Designing a minibinder against a Bacillales DinB family protein

A protein surface that mixes charged side chains, aromatic rings and exposed loop backbone poses a chemical problem. A binder must displace water from it, and every polar group buried in the process needs a new partner. The site considered here, on a DinB family protein from Bacillales, is such a surface, and the binder is a helical protein of 72 residues. All structures and outcomes below come from computation, and none is a measurement of binding.

Target sequence: MKAIEQFVHINDLRDRFFPQYETITQEQLEWKTDGYANNIAFLLRHTAQAEDWFLHAVILEKQDFTPKRKKELTNTEEIMDYLKETRENTINFLEQNEMSILKETRTMPDGFRGKNVENPTVEWIVKRMFDHEVYHLAQVNILLRLQGIDPPSM

Starting binder: SEEEERDRKIAAAAREVSAEFVKSGAPLDDDQVFDHTWDDLWDLGLPKPEVSPRVVEIVAEVVAEVKREEAQ

Here is the predicted structure of the unmutated complex.
Amino acid sequence: MKAIEQFVHINDLRDRFFPQYETITQEQLEWKTDGYANNIAFLLRHTAQAEDWFLHAVILEKQDFTPKRKKELTNTEEIMDYLKETRENTINFLEQNEMSILKETRTMPDGFRGKNVENPTVEWIVKRMFDHEVYHLAQVNILLRLQGIDPPSM
Amino acid sequence: SEEEERDRKIAAAAREVSAEFVKSGAPLDDDQVFDHTWDDLWDLGLPKPEVSPRVVEIVAEVVAEVKREEAQ
């Protein structure tokens, strides 16, 4: 039984939101509202970079791994392609491993912000990637609404 | 040393991010400043896993400094 069978809904929100995100103009991507530090470019890039890092650096234990850099991720096409690439890598990992991989533990770096989770399971890490994306896509949708663009409902 | 130069680059990046937060009226939140600083640091080629705890420390110090300056 492959690990992917535990995560059958992994693309559900993307299927609903990404068609509109593909049309985000550069101005909309970079727009900031007063009192909030993040624009859509940052939120989407950060989401992709975090998933890339969790998979390669933490799950696959590649300690020198560096996600794609900000200078490679400057427009909608580049950012959306990277989001899809990182998700494809996560899916491939889950398809190529048995359910038992999900119970293996990994070491989080000391001082990991947000939670002091020292030895999470692979399953926890994948769920964290998912929760992290949901959190930031909600923020992206708010920034779109503030610009007069209604995102699809969940 | 290389370590001191690295730390100066991290602090400079964190200070630039903090200045942008102040300019935009965004709160100087340690986590948000860290995320933006880290995004910029990857362009500088700094190794991630071994630097990460030190980056947290430097960002917190810079944010505290900027907060004190803004209160004056």
């Amino acid at each position: 039984m492959k690990a992917i069978e535990q995560f059958v809904h992994i693309n559900d929100l993307r299927d609903r939101f990404f068609p509109q995100y593909e049309t985000i103009t550069q101005e909309q991507l970079e727009w900031k509202t007063d009192g909030y530090a993040n624009n859509i470019a940052f939120l989407l890039r950060h989401t992709a970079q975090a998933e890339d890092w969790f998979l390669h650096a933490v799950i696959l234990e590649k300690q020198d791994f560096t996600p794609k850099r900000k200078k490679e991720l400057t427009n909608t096409e580049e950012i959306m392609d990277y989001l899809k690439e990182t998700r494809e890598n996560t899916i491939n990992f889950l398809e190529q491993n048995e359910m038992s991989i999900l119970k293996e533990t990994r070491t989080m770096p000391d001082g990991f912000r947000g939670k002091n989770v020292e030895n999470p399971t692979v399953e926890w890490i994948v769920k964290r990637m998912f929760d992290h994306e949901v959190y930031h896509l909600a923020q992206v949708n708010i920034l779109l609404r503030l610009q007069g663009i209604d995102p699809p409902s969940m | 040393s290389e370590e001191e130069e690295r730390d100066r680059k991290i602090a400079a990046a964190a200070r630039e991010v903090s200045a942008e937060f102040v300019k935009s009226g965004a709160p100087l939140d340690d986590d948000q400043v860290f995320d933006h600083t880290w995004d910029d640091l990857w362009d500088l080629g700094l190794p991630k896993p071994e630097v990460s705890p030190r980056v947290v420390e430097i960002v917190a110090e810079v944010v505290a400094e900027v907060k004190r300056e803004e209160a004056q």

In the starting model, binder helix 1 and the loop after it lie against target G35 and A37. Helix 2 runs past target N38, F42, R45, H46 and Q49 and along the stretch from T66 to K71, while helix 3 touches target Q63. Mutations always refer to the binder. Each candidate is made from the current lead, initially the starting binder, and is compared with it.

The first candidate carries A26I, and the modelled interface deteriorates. Binder A26 sits in the loop after helix 1, against target A37. The isoleucine variant cannot be placed reliably on the target, so its contacts are unknown. A larger, branched side chain may be awkward in this loop.

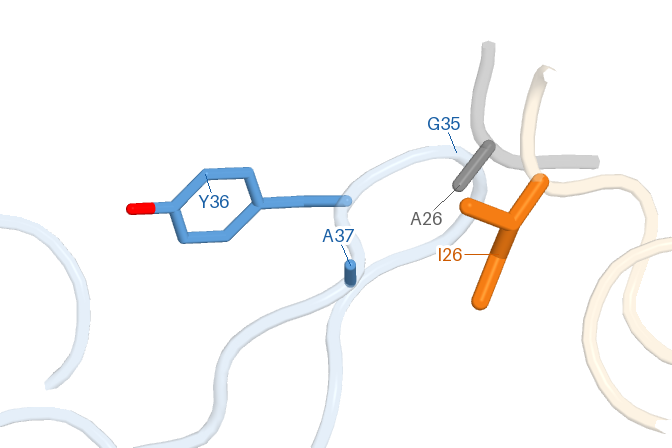
A26I near target G35, Y36 and A37, with the old side chain in gray, the new one in orange and target residues in blue. Each close-up shows one of several predicted models, with close polar atoms joined by dashes; some don't hold up in repeat predictions, and the text doesn't count them.

With V56L, the modelled interface is essentially unchanged, and the starting binder remains the current lead. Valine at this helix 3 position only grazes target G111, and leucine does the same. Binder P49 loses its contact with target Q63 at no evident cost.

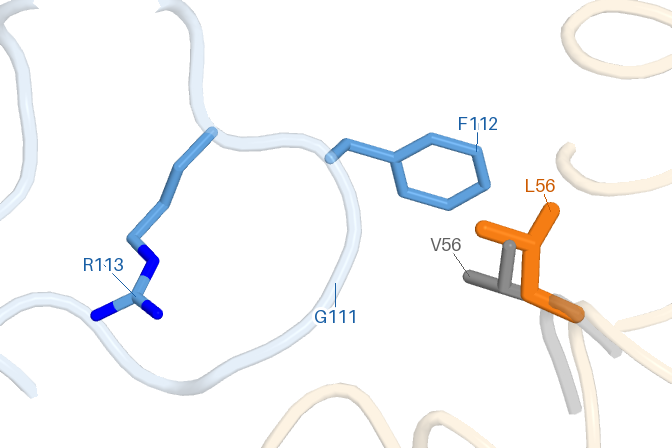
V56L beside target G111, F112 and R113.

S24L improves the modelled interface greatly. The helix 1 serine forms a hydrogen bond from its backbone to that of target G35. Leucine keeps this bond and also packs against target K32 and A37, whose methylene chain and methyl group suit a nonpolar neighbor. That packing apparently outweighs the loss of contacts from binder A26 to target A37 and binder P49 to target Q63, and of a hydrogen bond from binder D39 to target Q49. This candidate becomes the current lead.

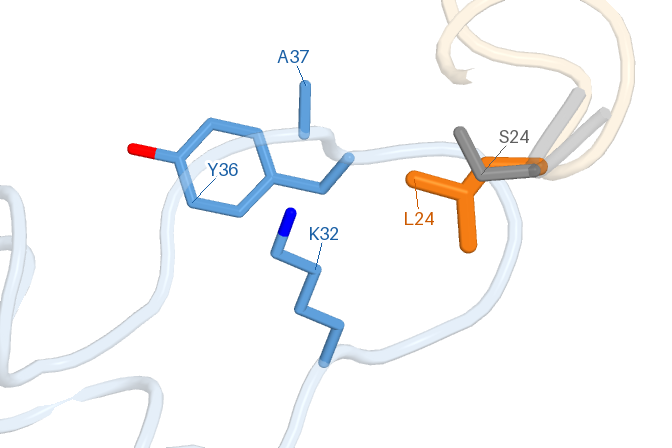
S24L with target K32, Y36 and A37.

The modelled interface deteriorates with D39A, which is not kept. From helix 2, the aspartate forms a salt bridge with target R45 and rests against target F42 and K70. Alanine makes no lasting contact, which suggests that a methyl group has neither the reach nor the charge for this basic patch.

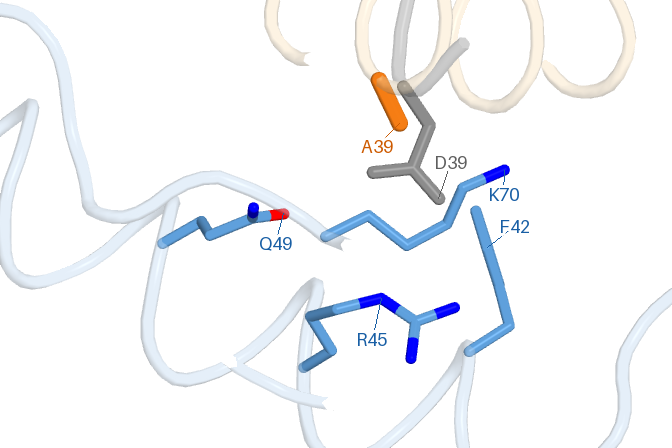
D39A with target F42, R45, Q49 and K70.

A26E makes the modelled interface deteriorate sharply. In the current lead, this loop alanine lies against target G35 and Y36, whereas the glutamate variant has no dependable placement. Taken with A26I, the result suggests limited room here, and glutamate may pay a further price for shedding water from its charge. Alanine stays.

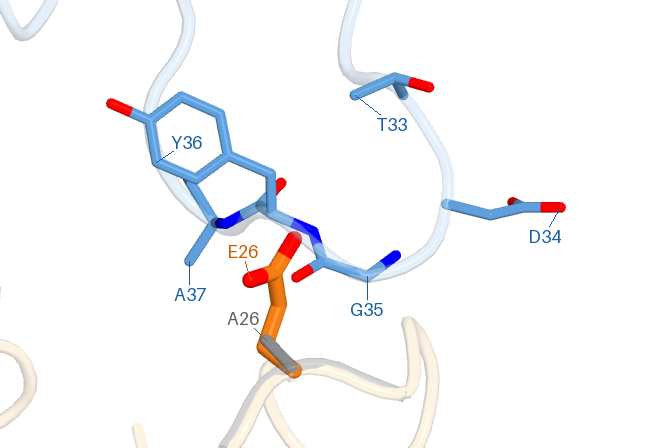
A26E laid onto the earlier design's pose, with target T33, D34, G35, Y36 and A37.

The next candidate carries L24A, and the modelled interface deteriorates markedly. Alanine preserves the backbone hydrogen bond with target G35 but gives up the packing on target K32 and A37. Binder A26 regains contact with target A37, evidently without making up the difference. Serine, alanine and leucine all make the backbone bond, so the advantage of leucine, which is retained, probably lies in its side chain.

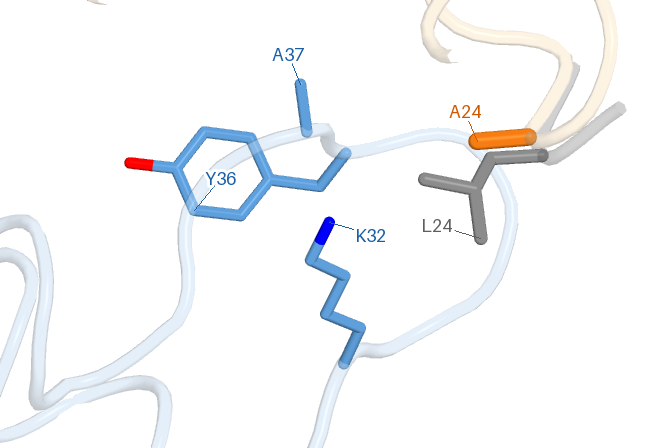
L24A with target K32, Y36 and A37.

Under D31W/Q32Y/D39Y, the modelled interface deteriorates severely, and the set is discarded. Aromatic rings replace helix 2 side chains that have polar partners: binder D31 forms a salt bridge with target R113, binder Q32 a hydrogen bond with target N38, and binder D39 a salt bridge with target R45. No trustworthy arrangement of the complex emerges. Lost pairing and added bulk are both plausible causes, and no single mutation can be blamed.

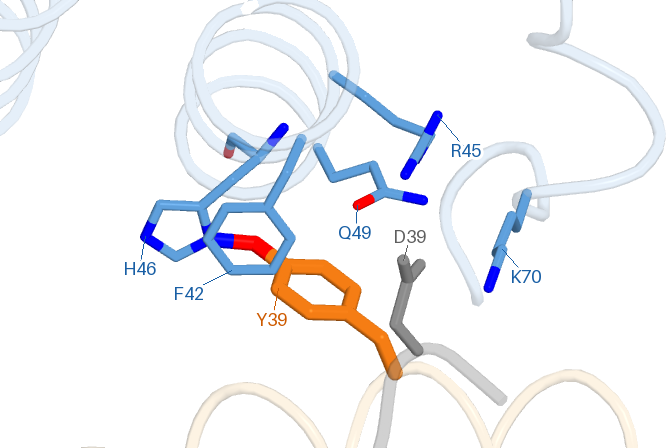
D39Y with target F42, R45, H46, Q49 and K70.

D31T leaves the modelled interface about where it was and is not adopted. The aspartate packs against target R113 and pairs with its charge, while threonine hardly reaches it. Binder W42 meanwhile gains packing on target R69. The salt bridge therefore seems dispensable, as ion pairs open to water often are.

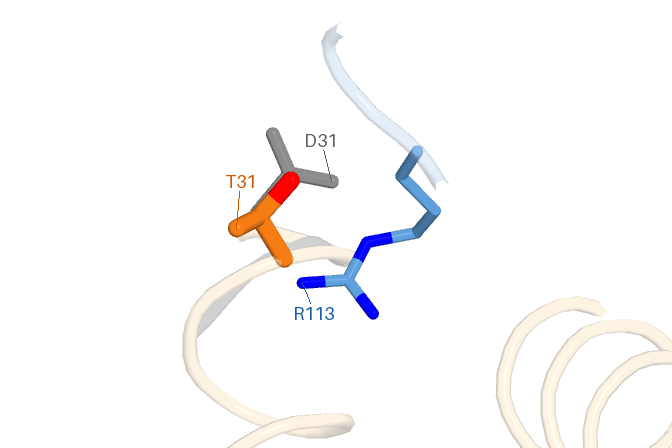
D31T beside target R113.

With D39E/W42I/S52Y, the modelled interface improves greatly. Glutamate at binder position 39, a methylene longer than aspartate, keeps the salt bridge to target R45 and the packing on target F42 and K70, and adds packing and a hydrogen bond with target Q49. Further along helix 2, tryptophan touches target P67 and has a backbone hydrogen bond with target R69; isoleucine gives up that bond and lies against target Q49, P67 and R69. In helix 3, the serine has no stable partner, but tyrosine reaches target W53, P109 and F112, whose rings offer a natural seat for an aromatic group.

Elsewhere, binder D31 gains a backbone hydrogen bond with target R113 and binder D35 packs on target H46, while binder F34 loses its packing on target R113 and binder D43 lets go of target K71. The gain cannot be divided among the three mutations, and all pass into the new current lead.

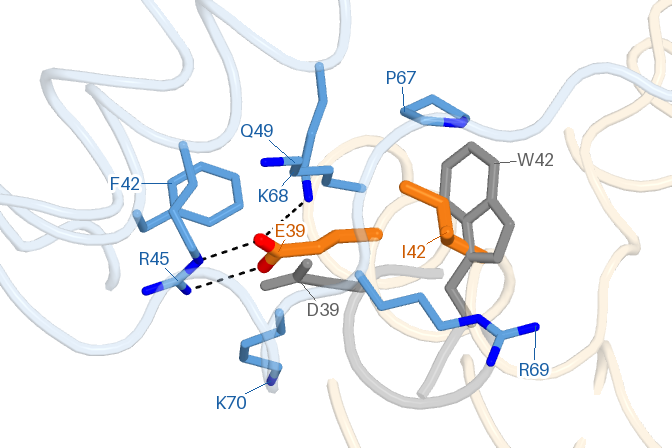
D39E/W42I with target F42, R45, Q49, P67, K68, R69 and K70.

E20D/P47A improves the modelled interface and becomes the current lead. Binder E20, in helix 1, only brushes target K32, and aspartate has no persistent contact. Binder P47, in the loop before helix 3, skims target W53, and alanine skims target F65 and T66 instead. These faint contacts do not explain the result. Elsewhere, binder D43 recovers its hydrogen bond to the target K71 backbone, and binder P49 and P53 pack on target Q63 and P109 respectively, although binder D31 loses its backbone bond with target R113. The pair may act indirectly, by changing how the binder settles.

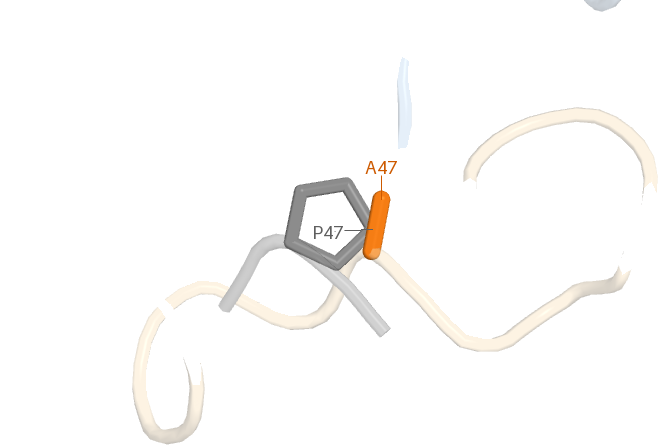
P47A, with no target residue near enough to be drawn.

When L24F/V56L is introduced, the modelled interface deteriorates. Phenylalanine keeps the packing on target K32 and the backbone bond with target G35 but lacks leucine's contact with target A37. Either side chain at binder position 56 rests on target G111. Binder P49 leaves target A57 and Q63, and binder Y52 leaves target W53, while binder D31 regains its backbone bond with target R113. V56L alone is neutral in the starting binder, so the rigid ring is the likelier cause, though it is not tested separately. Neither mutation is kept.

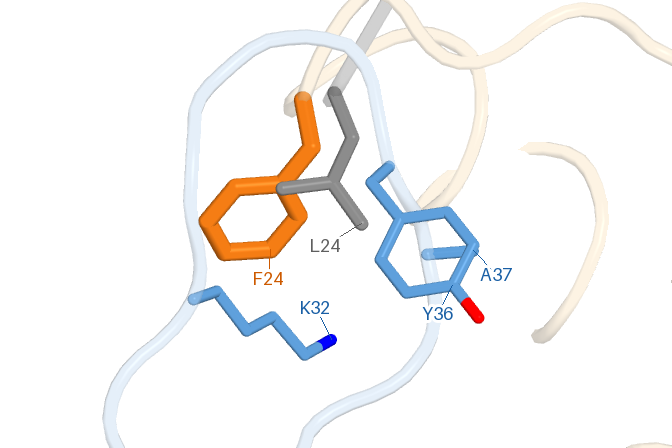
L24F with target K32, Y36 and A37.

D43R causes the modelled interface to deteriorate steeply and is dropped. The helix 2 aspartate lies against target R69 and K70 and forms hydrogen bonds with the backbone of target K70 and K71. Arginine holds no steady contact. A carboxylate can accept hydrogen bonds from backbone amides, whereas arginine cannot and is probably repelled by this basic stretch. Binder E39 also loses its hydrogen bond to target Q49, and binder P49 and Y52 come away from target A57 and W53.

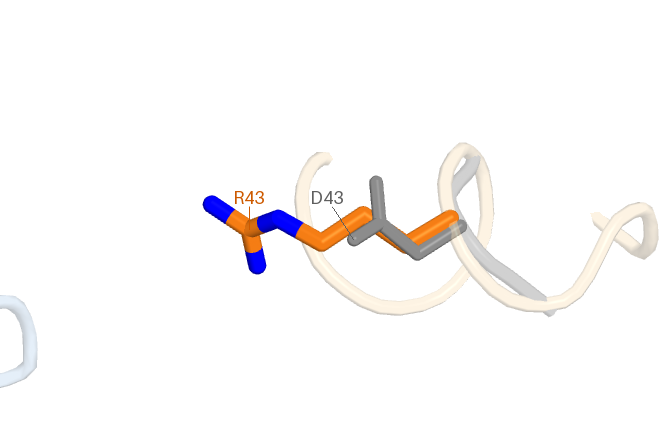
D43R with the old binder laid onto the new pose and no target residue near enough to be drawn.

The modelled interface holds roughly steady with K48E, so the current lead stands. The loop lysine packs on target T66, while glutamate loses that contact and sits near the like charge of target D64. Any repulsion seems to matter little, perhaps because water screens it.

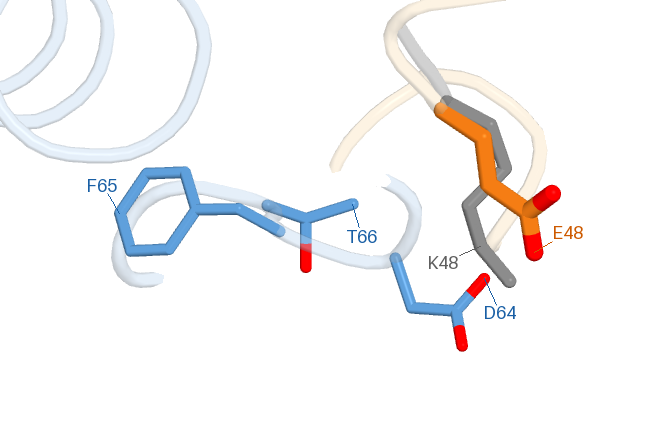
K48E beside target D64, F65 and T66.

For I42Y, the modelled interface deteriorates, and isoleucine stays. In the current lead, isoleucine packs on target P67 and R69. Tyrosine touches target Q49, T66 and P67 and makes a backbone hydrogen bond with target R69, just as the starting tryptophan does. Binder D31 and Y52 also gain contacts, with target R113 and G111. However, neighboring binder D43 loses its packing on target R69 and K70 and its bond to the target K71 backbone. The ring may win its contacts at the expense of more valuable ones.

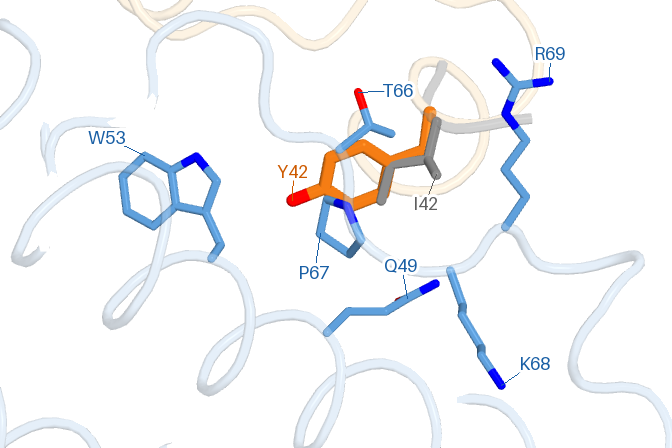
I42Y with target Q49, W53, T66, P67, K68 and R69.

With E39R, the modelled interface deteriorates sharply. Glutamate's salt bridge to target R45, hydrogen bond to target Q49 and surrounding packing all disappear, and arginine instead packs and hydrogen bonds with target H46. A positive charge is presumably unwelcome beside target R45 and K70. Binder H36 gains contact with target A37, but binder D43 loses its bond to target K71 and binder P53 leaves target P109. Glutamate is retained.

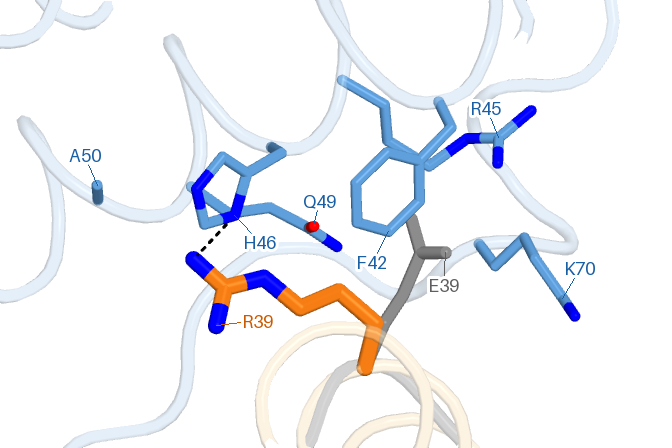
E39R with target F42, R45, H46, Q49, A50 and K70.

Another candidate carries F34Y/D35M, and the modelled interface deteriorates. Both positions lie in helix 2. Binder F34 makes glancing contact with target R113, and tyrosine finds no regular partner. Binder D35 packs on target H46 and forms a salt bridge with target R113; methionine trades the bridge for broader packing on target F42, H46 and H136. Binder W38 gains packing on target H46, Q49 and W53, while binder D43 loses its bond to target K71 and binder P49 leaves target Q63. The added packing apparently fails to repay the lost polar pairing, but the mutations cannot be judged separately. Neither is carried forward.

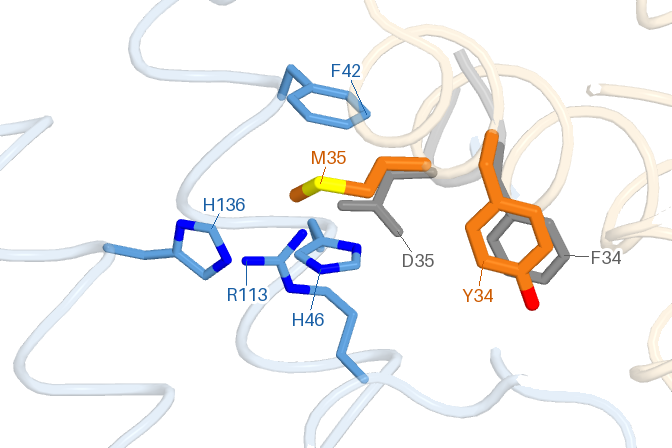
F34Y/D35M with target F42, H46, R113 and H136.

The modelled interface deteriorates heavily with A26I/D43Y, which is set aside. Isoleucine adds target A37 to alanine's contact with target Y36, but nearby binder L24 loses its packing on target K32 and its backbone bond with target G35, consistent with crowding. Tyrosine merely rests on target K71, without aspartate's packing on target R69 and K70 or its hydrogen bonds to the target backbone. Binder E39 also loses its bond to target Q49. Other changes at each position are harmful alone, so both mutations may contribute.

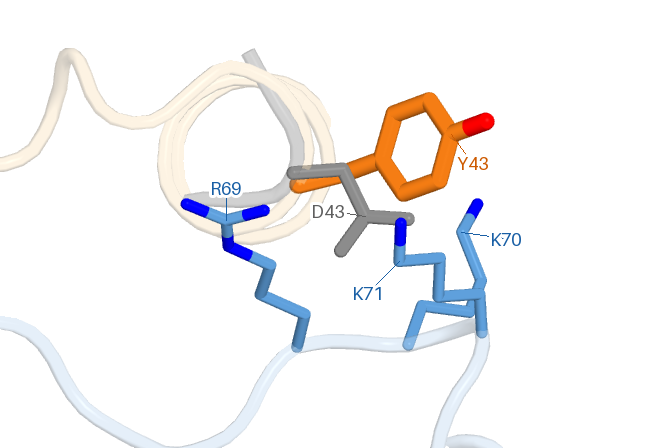
D43Y with target R69, K70 and K71.

The best design in the series is the starting binder with E20D/S24L/D39E/W42I/P47A/S52Y. Its modelled interface is greatly improved over the start and is predicted with confidence.

Final binder: SEEEERDRKIAAAAREVSADFVKLGAPLDDDQVFDHTWEDLIDLGLAKPEVYPRVVEIVAEVVAEVKREEAQ

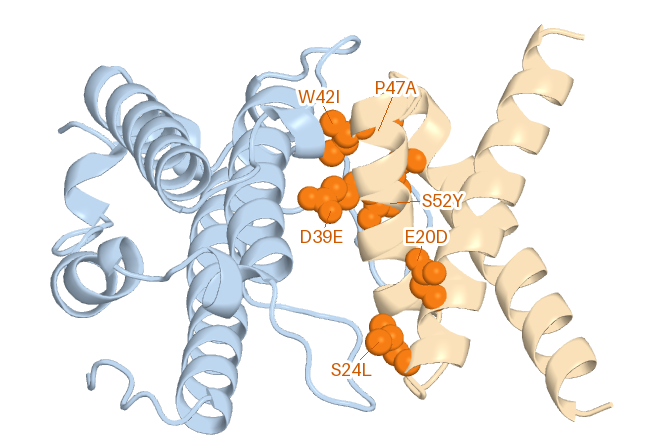
The whole final complex, with the target in pale blue, the binder in pale orange and the side chains that differ from the start as orange spheres.

Against this target, the predictions favor an acidic helix 2 flanked by well-fitted nonpolar packing. Binder position 39 calls for a carboxylate facing target R45, with glutamate also reaching target Q49, and position 43 for an aspartate that bonds to the backbone of target K70 and K71. In support, binder D35 and D40 pair with target R113 and K70, and binder Q32 and H36 hydrogen bond to target N38, although none of these is tested alone. On one flank, leucine is preferred at binder position 24, spanning target K32 and A37, with a small alanine at position 26. On the other, the favored combination includes binder I42 against target P67 and R69 and binder Y52 against target W53, P109 and F112.

The models tolerate the single mutations tried at binder positions 31, 48 and 56. They disfavor arginine at 39 or 43, loss of either carboxylate, a small side chain at 24 and probably a ring there too, larger residues at 26, and tyrosine in place of isoleucine at 42. Extra bulk is predicted to help where it reaches unused nonpolar surface and leaves the central acidic residues engaged.